# A minibinder against a Myxococcia DUF192 protein

The surface covered by this binder consisted of short strands and neighbouring loops on a DUF192 domain-containing protein from Myxococcia.

Target sequence, possibly one domain of the protein: MRRALTLPVLCLAVWIPSCADGEVATRGRLLDREGDVQLELAITIADTEHTRQEGLRLHGPLGDGEALLLVFPNEGTVCITNAGVPFPIDVVFVSSSGLVAAVEPHIPADAPGPFCHPHTAMALELPWDTLRPLNYWKLELF

Starting minibinder, 76 residues: SQAELRAEARRILARAVREHPEEVADALGPELPELGIDPDDEDADSQVEIAVSWIAFGLKENGGRSSLEEALEVLR

The two are predicted to dock like this:
């Protein structure tokens, strides 16, 4: 358990110069409680303090099927804002295990919030009006 | 405020589960009437919290004045 399993992460950084990973994009899906895929997403990850704080101000507008995933270092109460973002969004709050903890549909442009939810390690920012009134279950990343 | 909308949404959900369990099941999921809703419990099951989110959204869309039926109708 106290082994240096984190060393493989360093090895990956050395060994995978494959395409454009400096602009981190991944794929994901949002599942409902029946296990049906409700959304298939191209995800940009914001996992540094700077990229989280800048969010969509830095990234810019999201197209259909695109999302920004804010990744926080610890699970807890996560607060987000749409201040300085000139377009509205939907947000899904996700635990460290990938389970959906809450949703915030229709956050207005420039909304100061804060929009805070406990049991959250990630915030998935989506184009406005993407979410449907469903029992969302989990976010899977590939 | 968003916190005030969520607090009102919790109260509406608790009343709806008590008074109209079939409509809640149809609109928000069949498991909700069985979970028991404590309007003061911010640490509830995630399925409850997602339902609260959707009712709060309905309240926001109706200017904070809504019957349960009006809130659920917006979600459909």

All structures and binding outcomes here were predicted by computer, not measured. At each step, a script made one or more swaps in the template, meaning the best design so far. Swaps always refer to the binder, and residues numbered 100 or above belong to the target.

## Helix 3 and its surroundings

Step 1 made the swap Q47P in helix 3. The starting design had no reliable placement on the target, so Q47 had no assignable partners. The variant was predicted to bind better and became the template. P47 rested against target W137, suggesting a useful nonpolar contact between the two rings.

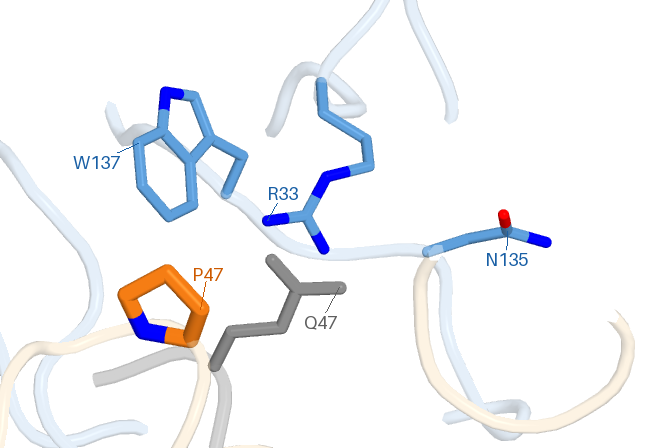
Q47P near target R33, N135 and W137, with the old side chain gray, the new one orange and target residues blue. Only one of the repeated predictions is pictured each time, with dashes for its possible hydrogen bonds; the discussion ignores those that don't recur across predictions.

Step 2 combined Q2Y/A27F/F57L/V74A. Q2 had hydrogen-bonded to target E104 and lain against F115, A27 had grazed L134, and F57 had covered P105 and H106. V74 had no consistent partner. Predicted affinity was much higher, and all four swaps were kept.

Y2 preserved the glutamine's contacts and added packing against E104, as suits a broad ring with a polar tip. F27 brushed P133 and L134, L57 retained both partners, and A74 made no steady contact. Elsewhere, binder S46 gained contact with A101, I50 traded W137 for A102, E61 hydrogen-bonded to H106, and R6 left H117. The gain could not be assigned to any one swap.

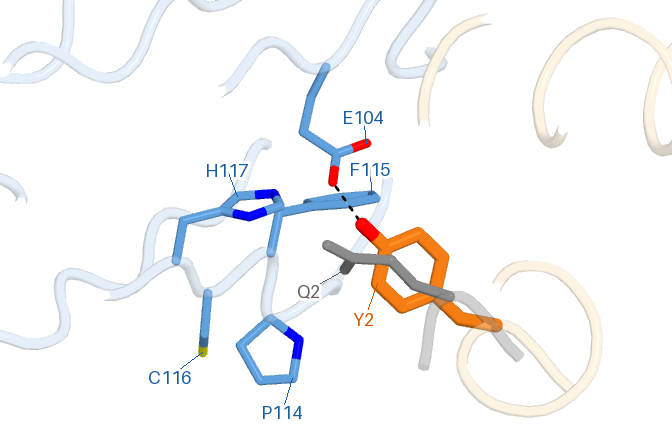
Q2Y beside target E104, F115 and H117.

Step 3 introduced S66I in a loop, where serine had no lasting contact with the target. It came out ahead in the prediction and was carried forward. I66 found no partner either, so its contacts did not explain the improvement.

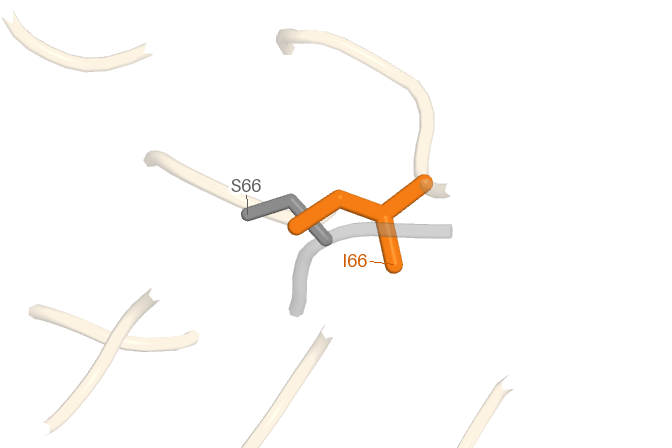
S66I, with no target residue near enough to draw.

## The target loop around P133

Step 4 tried G29K/S46L/W54D/R76M. W54 had nestled against target P105, L131, R132 and P133, while S46 had touched A101 and hydrogen-bonded to the V100 backbone. G29 had skimmed target R33, and R76 had skimmed P133. The variant was predicted to bind far worse and was dropped. It could not be placed reliably. Replacing a large aromatic ring with a small charged group was a plausible cause, though not an isolated one.

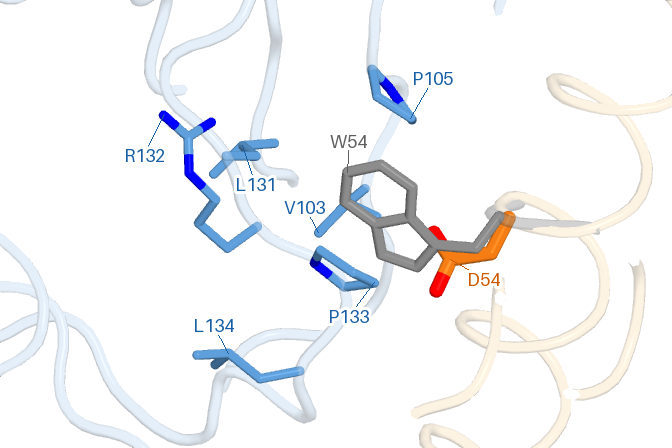
W54D laid onto the template's pose, near target P105, L131, R132 and P133.

Step 5 made F27Y/L57R/L75Y/R76E. In this template, F27 lay against target P133, L134 and N135, with its backbone hydrogen-bonded to N135. L57 covered P105 and H106, while L75 and R76 just reached P133. The set fell far behind in the prediction, and the template stood. No dependable pose emerged, perhaps because a hydroxyl and a charge had entered positions used for nonpolar packing.

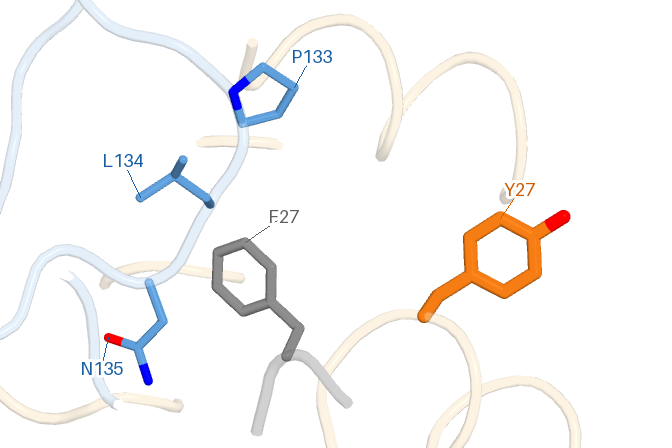
F27Y overlaid on the template's pose beside target P133, L134 and N135.

Step 6 tested R6Y/F27D/G29H/L75I. R6 had formed a salt bridge with target E104, and F27 had lined the P133 loop. G29 and L75 had lightly touched target R33 and P133, respectively. Predicted affinity was much lower, and the swaps were discarded. Y6 hydrogen-bonded to E104, H29 grazed N135, and D27 and I75 had no stable partners. Binder E31 gained a salt bridge with target R33, but the loss of aromatic packing and of the original charge pair may have outweighed it.

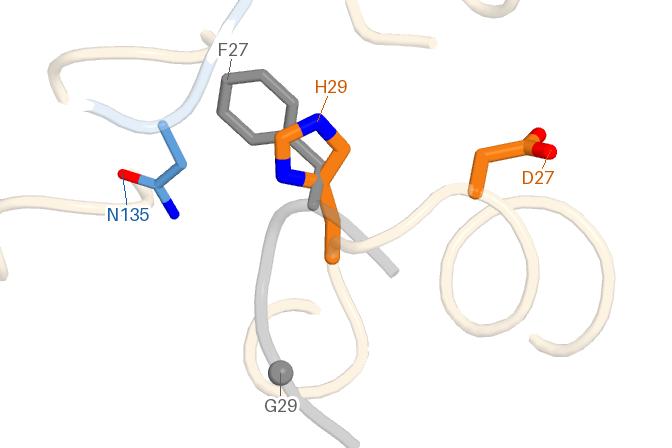
F27D and G29H near target N135, with the old binder laid onto the new pose.

## The A101 strand and its flanking loops

Step 7 brought in D43E/E49Y/A74M/L75Y. D43 had leaned on target H119 and hydrogen-bonded to it. E49 had only glancing contact with A101, as did A74 and L75 with P133. The combination was predicted to be severely damaging and was not kept. Its placement was uncertain; every side chain had grown, so crowding was one possible cause.

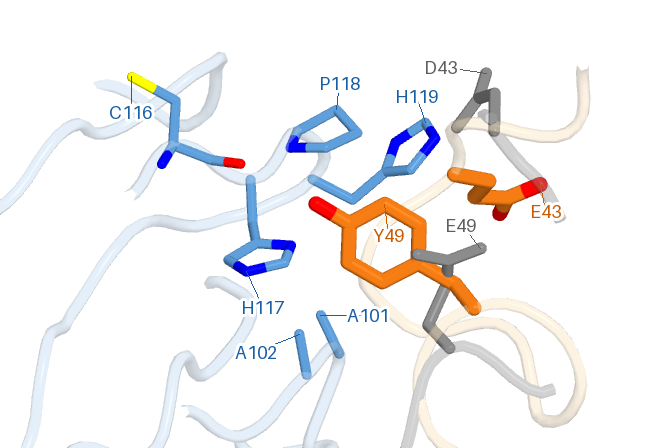
E49Y and D43E on the template's pose, near target A101, P118 and H119.

Step 8 applied Y2F/F27Y/E49I/I50H. Y2 had engaged target E104 and F115, and F27 the P133 loop. E49 had brushed A101, while I50 sat against A102 and V103. The variant was predicted to bind much worse, leaving the template unchanged. There was no trustworthy pose, but phenylalanine lacks the hydroxyl to bond with E104, and polar histidine may have suited the nonpolar strand residues poorly.

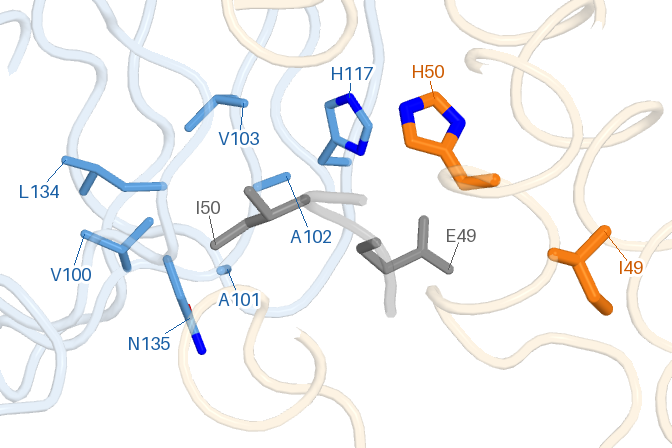
I50H and E49I on the template's pose, beside target A101, A102 and V103.

Step 9 made E49R alone, replacing a glutamate that scarcely reached target A101. It came out far behind in the prediction and was set aside. The binder no longer had a reliable position, and so slight a contact did not explain why this template responded so strongly to the charge reversal.

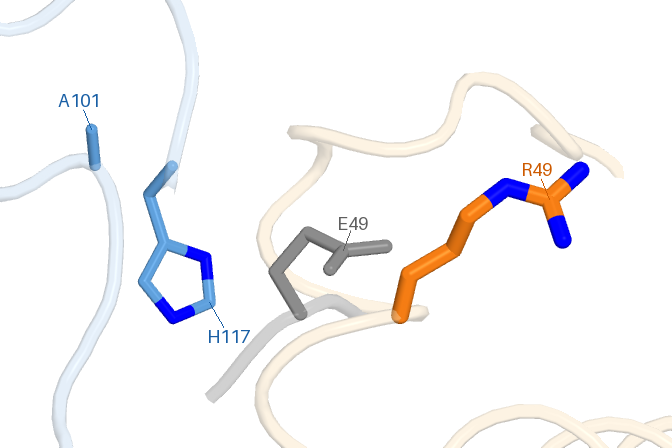
E49R overlaid on the template's pose near target A101 and H117.

Step 10 joined Y2D/F27A/S53D/W54F. Y2 had contacted target E104 and F115, and F27 and W54 had both rested on the P133 loop. S53 had touched V103 and hydrogen-bonded to its backbone. Predicted affinity was far lower, so the template stayed. No convincing complex was found. Likely liabilities included reduced aromatic surface, repulsion between D2 and E104, and a charge pressed against the strand by D53.

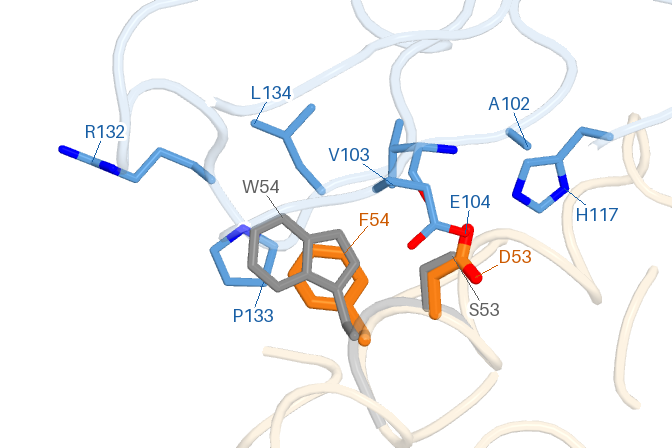
W54F and S53D on the template's pose, near target V103, E104 and P133.

Step 11 made R76K at the binder's C-terminus, where arginine had grazed target P133. The swap was predicted to be tolerated, with about the same binding, and was not adopted. Lysine kept both the positive charge and the faint contact, consistent with a peripheral role.

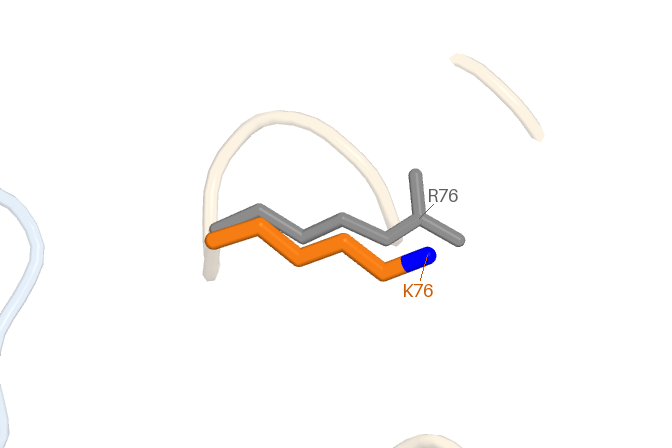
R76K, with no target residue close enough to show.

Step 12 tried R6S/D43I/E61D/L75V. R6 had paired with target E104, D43 and E61 had hydrogen-bonded to H119 and H106, respectively, and L75 had skimmed P133. The set was predicted to be highly damaging and was dropped. It gave no reliable pose, possibly because several polar partners were removed or shortened at once.

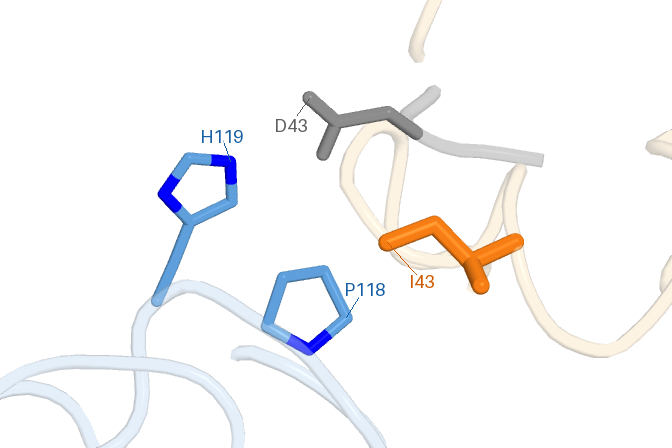
D43I laid onto the template's pose beside target P118 and H119.

Step 13 introduced I50V, where isoleucine had contacted target A102 and V103. The variant was predicted to bind worse, and I50 stayed. Valine still met V103 but no longer reached A102. Since both side chains are nonpolar and branched, isoleucine's extra carbon probably filled useful space.

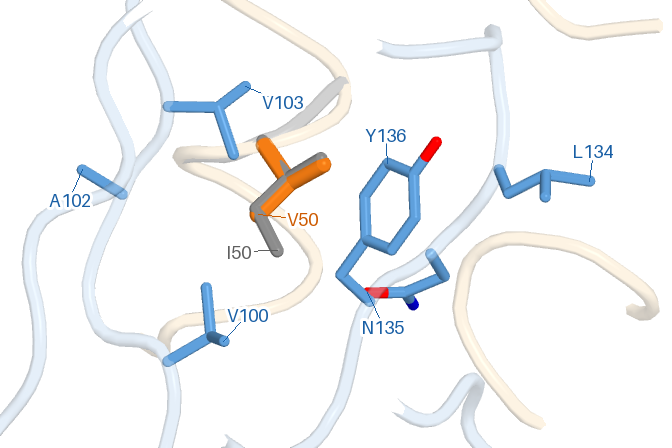
I50V among target V100, A102, V103 and L134.

## The edges near H106 and H119

Step 14 combined D43E/E49I/E61K/A74S. D43 and E61 had bonded to target H119 and H106, while E49 and A74 had brushed A101 and P133. Predicted affinity was much lower, and nothing was kept. Without a dependable pose, the contacts could not show which swap was responsible.

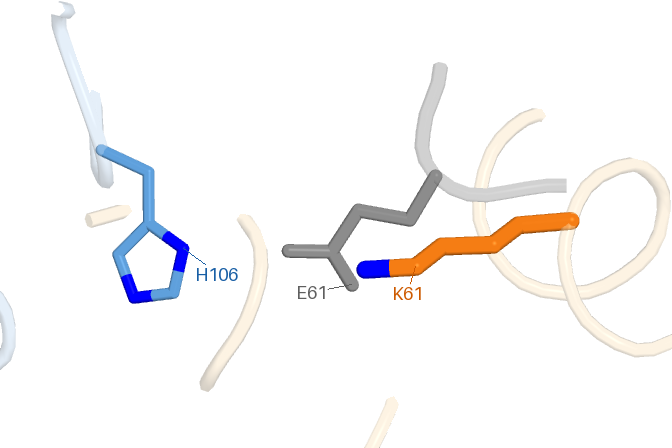
E61K on the template's pose beside target H106.

Step 15 made L32A/S46A/E49R/A56V. S46 had touched target A101 and hydrogen-bonded to the V100 backbone, and E49 had grazed A101. Neither L32 nor A56 had a regular target partner. The combination was predicted to be advantageous and became the template.

R49 hydrogen-bonded to the A101 backbone and lay against P118, a fitting use of arginine's long stem and hydrogen-donating tip. A46 kept the A101 contact without the serine's bond, the bond from binder E61 to H106 disappeared, and A32 and V56 stayed out of steady contact. Because E49R alone had been predicted to be very damaging, it apparently needed at least one companion swap. The smaller A46 may have made room for it, but that pair was not tested separately.

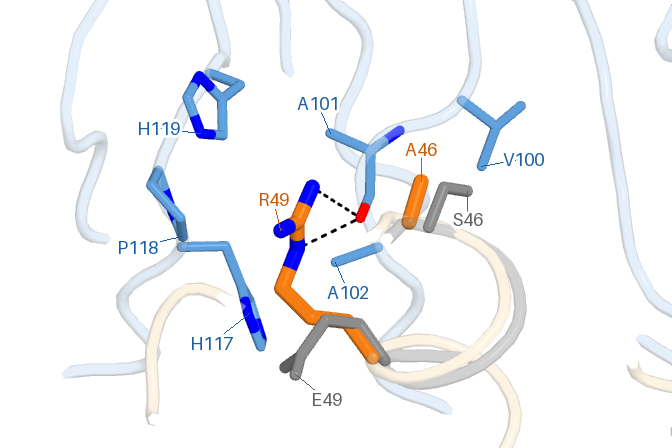
E49R and S46A near target V100, A101 and P118.

Step 16 tested D43E, where aspartate had rested on target P118 and hydrogen-bonded to H119. It came out about level in the prediction, and D43 was retained. Glutamate kept the P118 contact but lost the bond, suggesting that the bond contributed little in this template.

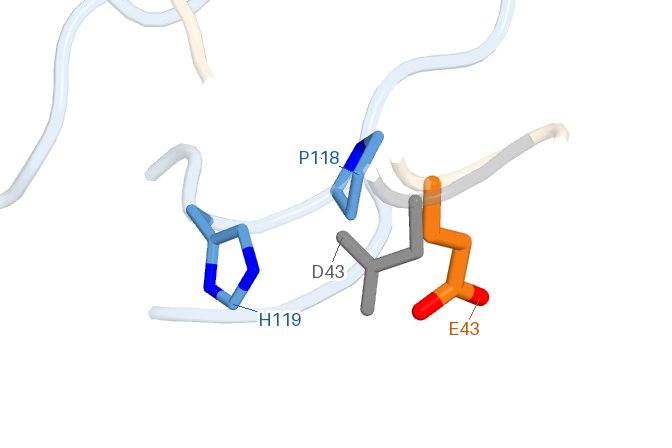
D43E beside target P118 and H119.

## The interface as a whole

The best design came from step 15 and was predicted to bind far better than the start, with a confidently modelled interface. It carried Q2Y/A27F/L32A/S46A/Q47P/E49R/A56V/F57L/S66I/V74A.

Its sequence: SYAELRAEARRILARAVREHPEEVADFLGPEAPELGIDPDDEDADAPVRIAVSWIVLGLKENGGRISLEEALEALR

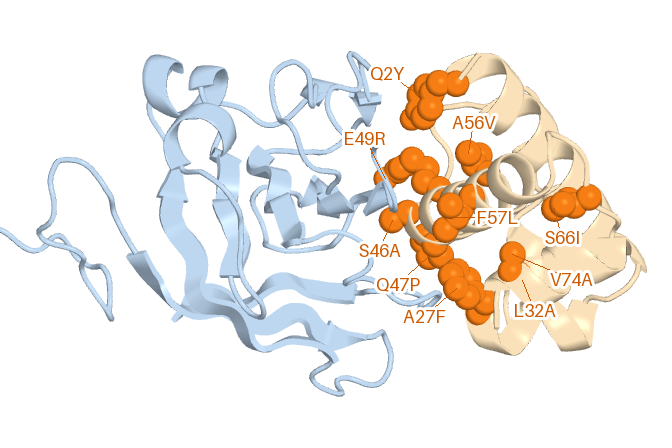
The whole final complex, with the target pale blue, the binder pale orange and side chains that differ from the start as orange spheres.

The predictions favored binder helix 3 lying along the target's A101 strand. That arrangement used a small residue at 46, isoleucine rather than valine at 50, and hydrogen bonds from R49 and S53 to the target backbone. Arginine at 49 was favored only alongside its companion swaps.

Around this core, the favored designs placed large nonpolar side chains on the target's loops: W54 between P105 and P133, L57 on P105 and H106, and F27 on L134 and N135. Target E104 was met by a hydrogen-bonding aromatic, Y2, and a positive charge, R6. Position 43 accepted either acidic residue beside P118.

The predictions argued against shortening I50, putting charges at binder positions 27, 53, 54 or 57, and removing the partners of E104. Of these, only the preference at 50 was isolated by a single swap; the others were inferred from combinations.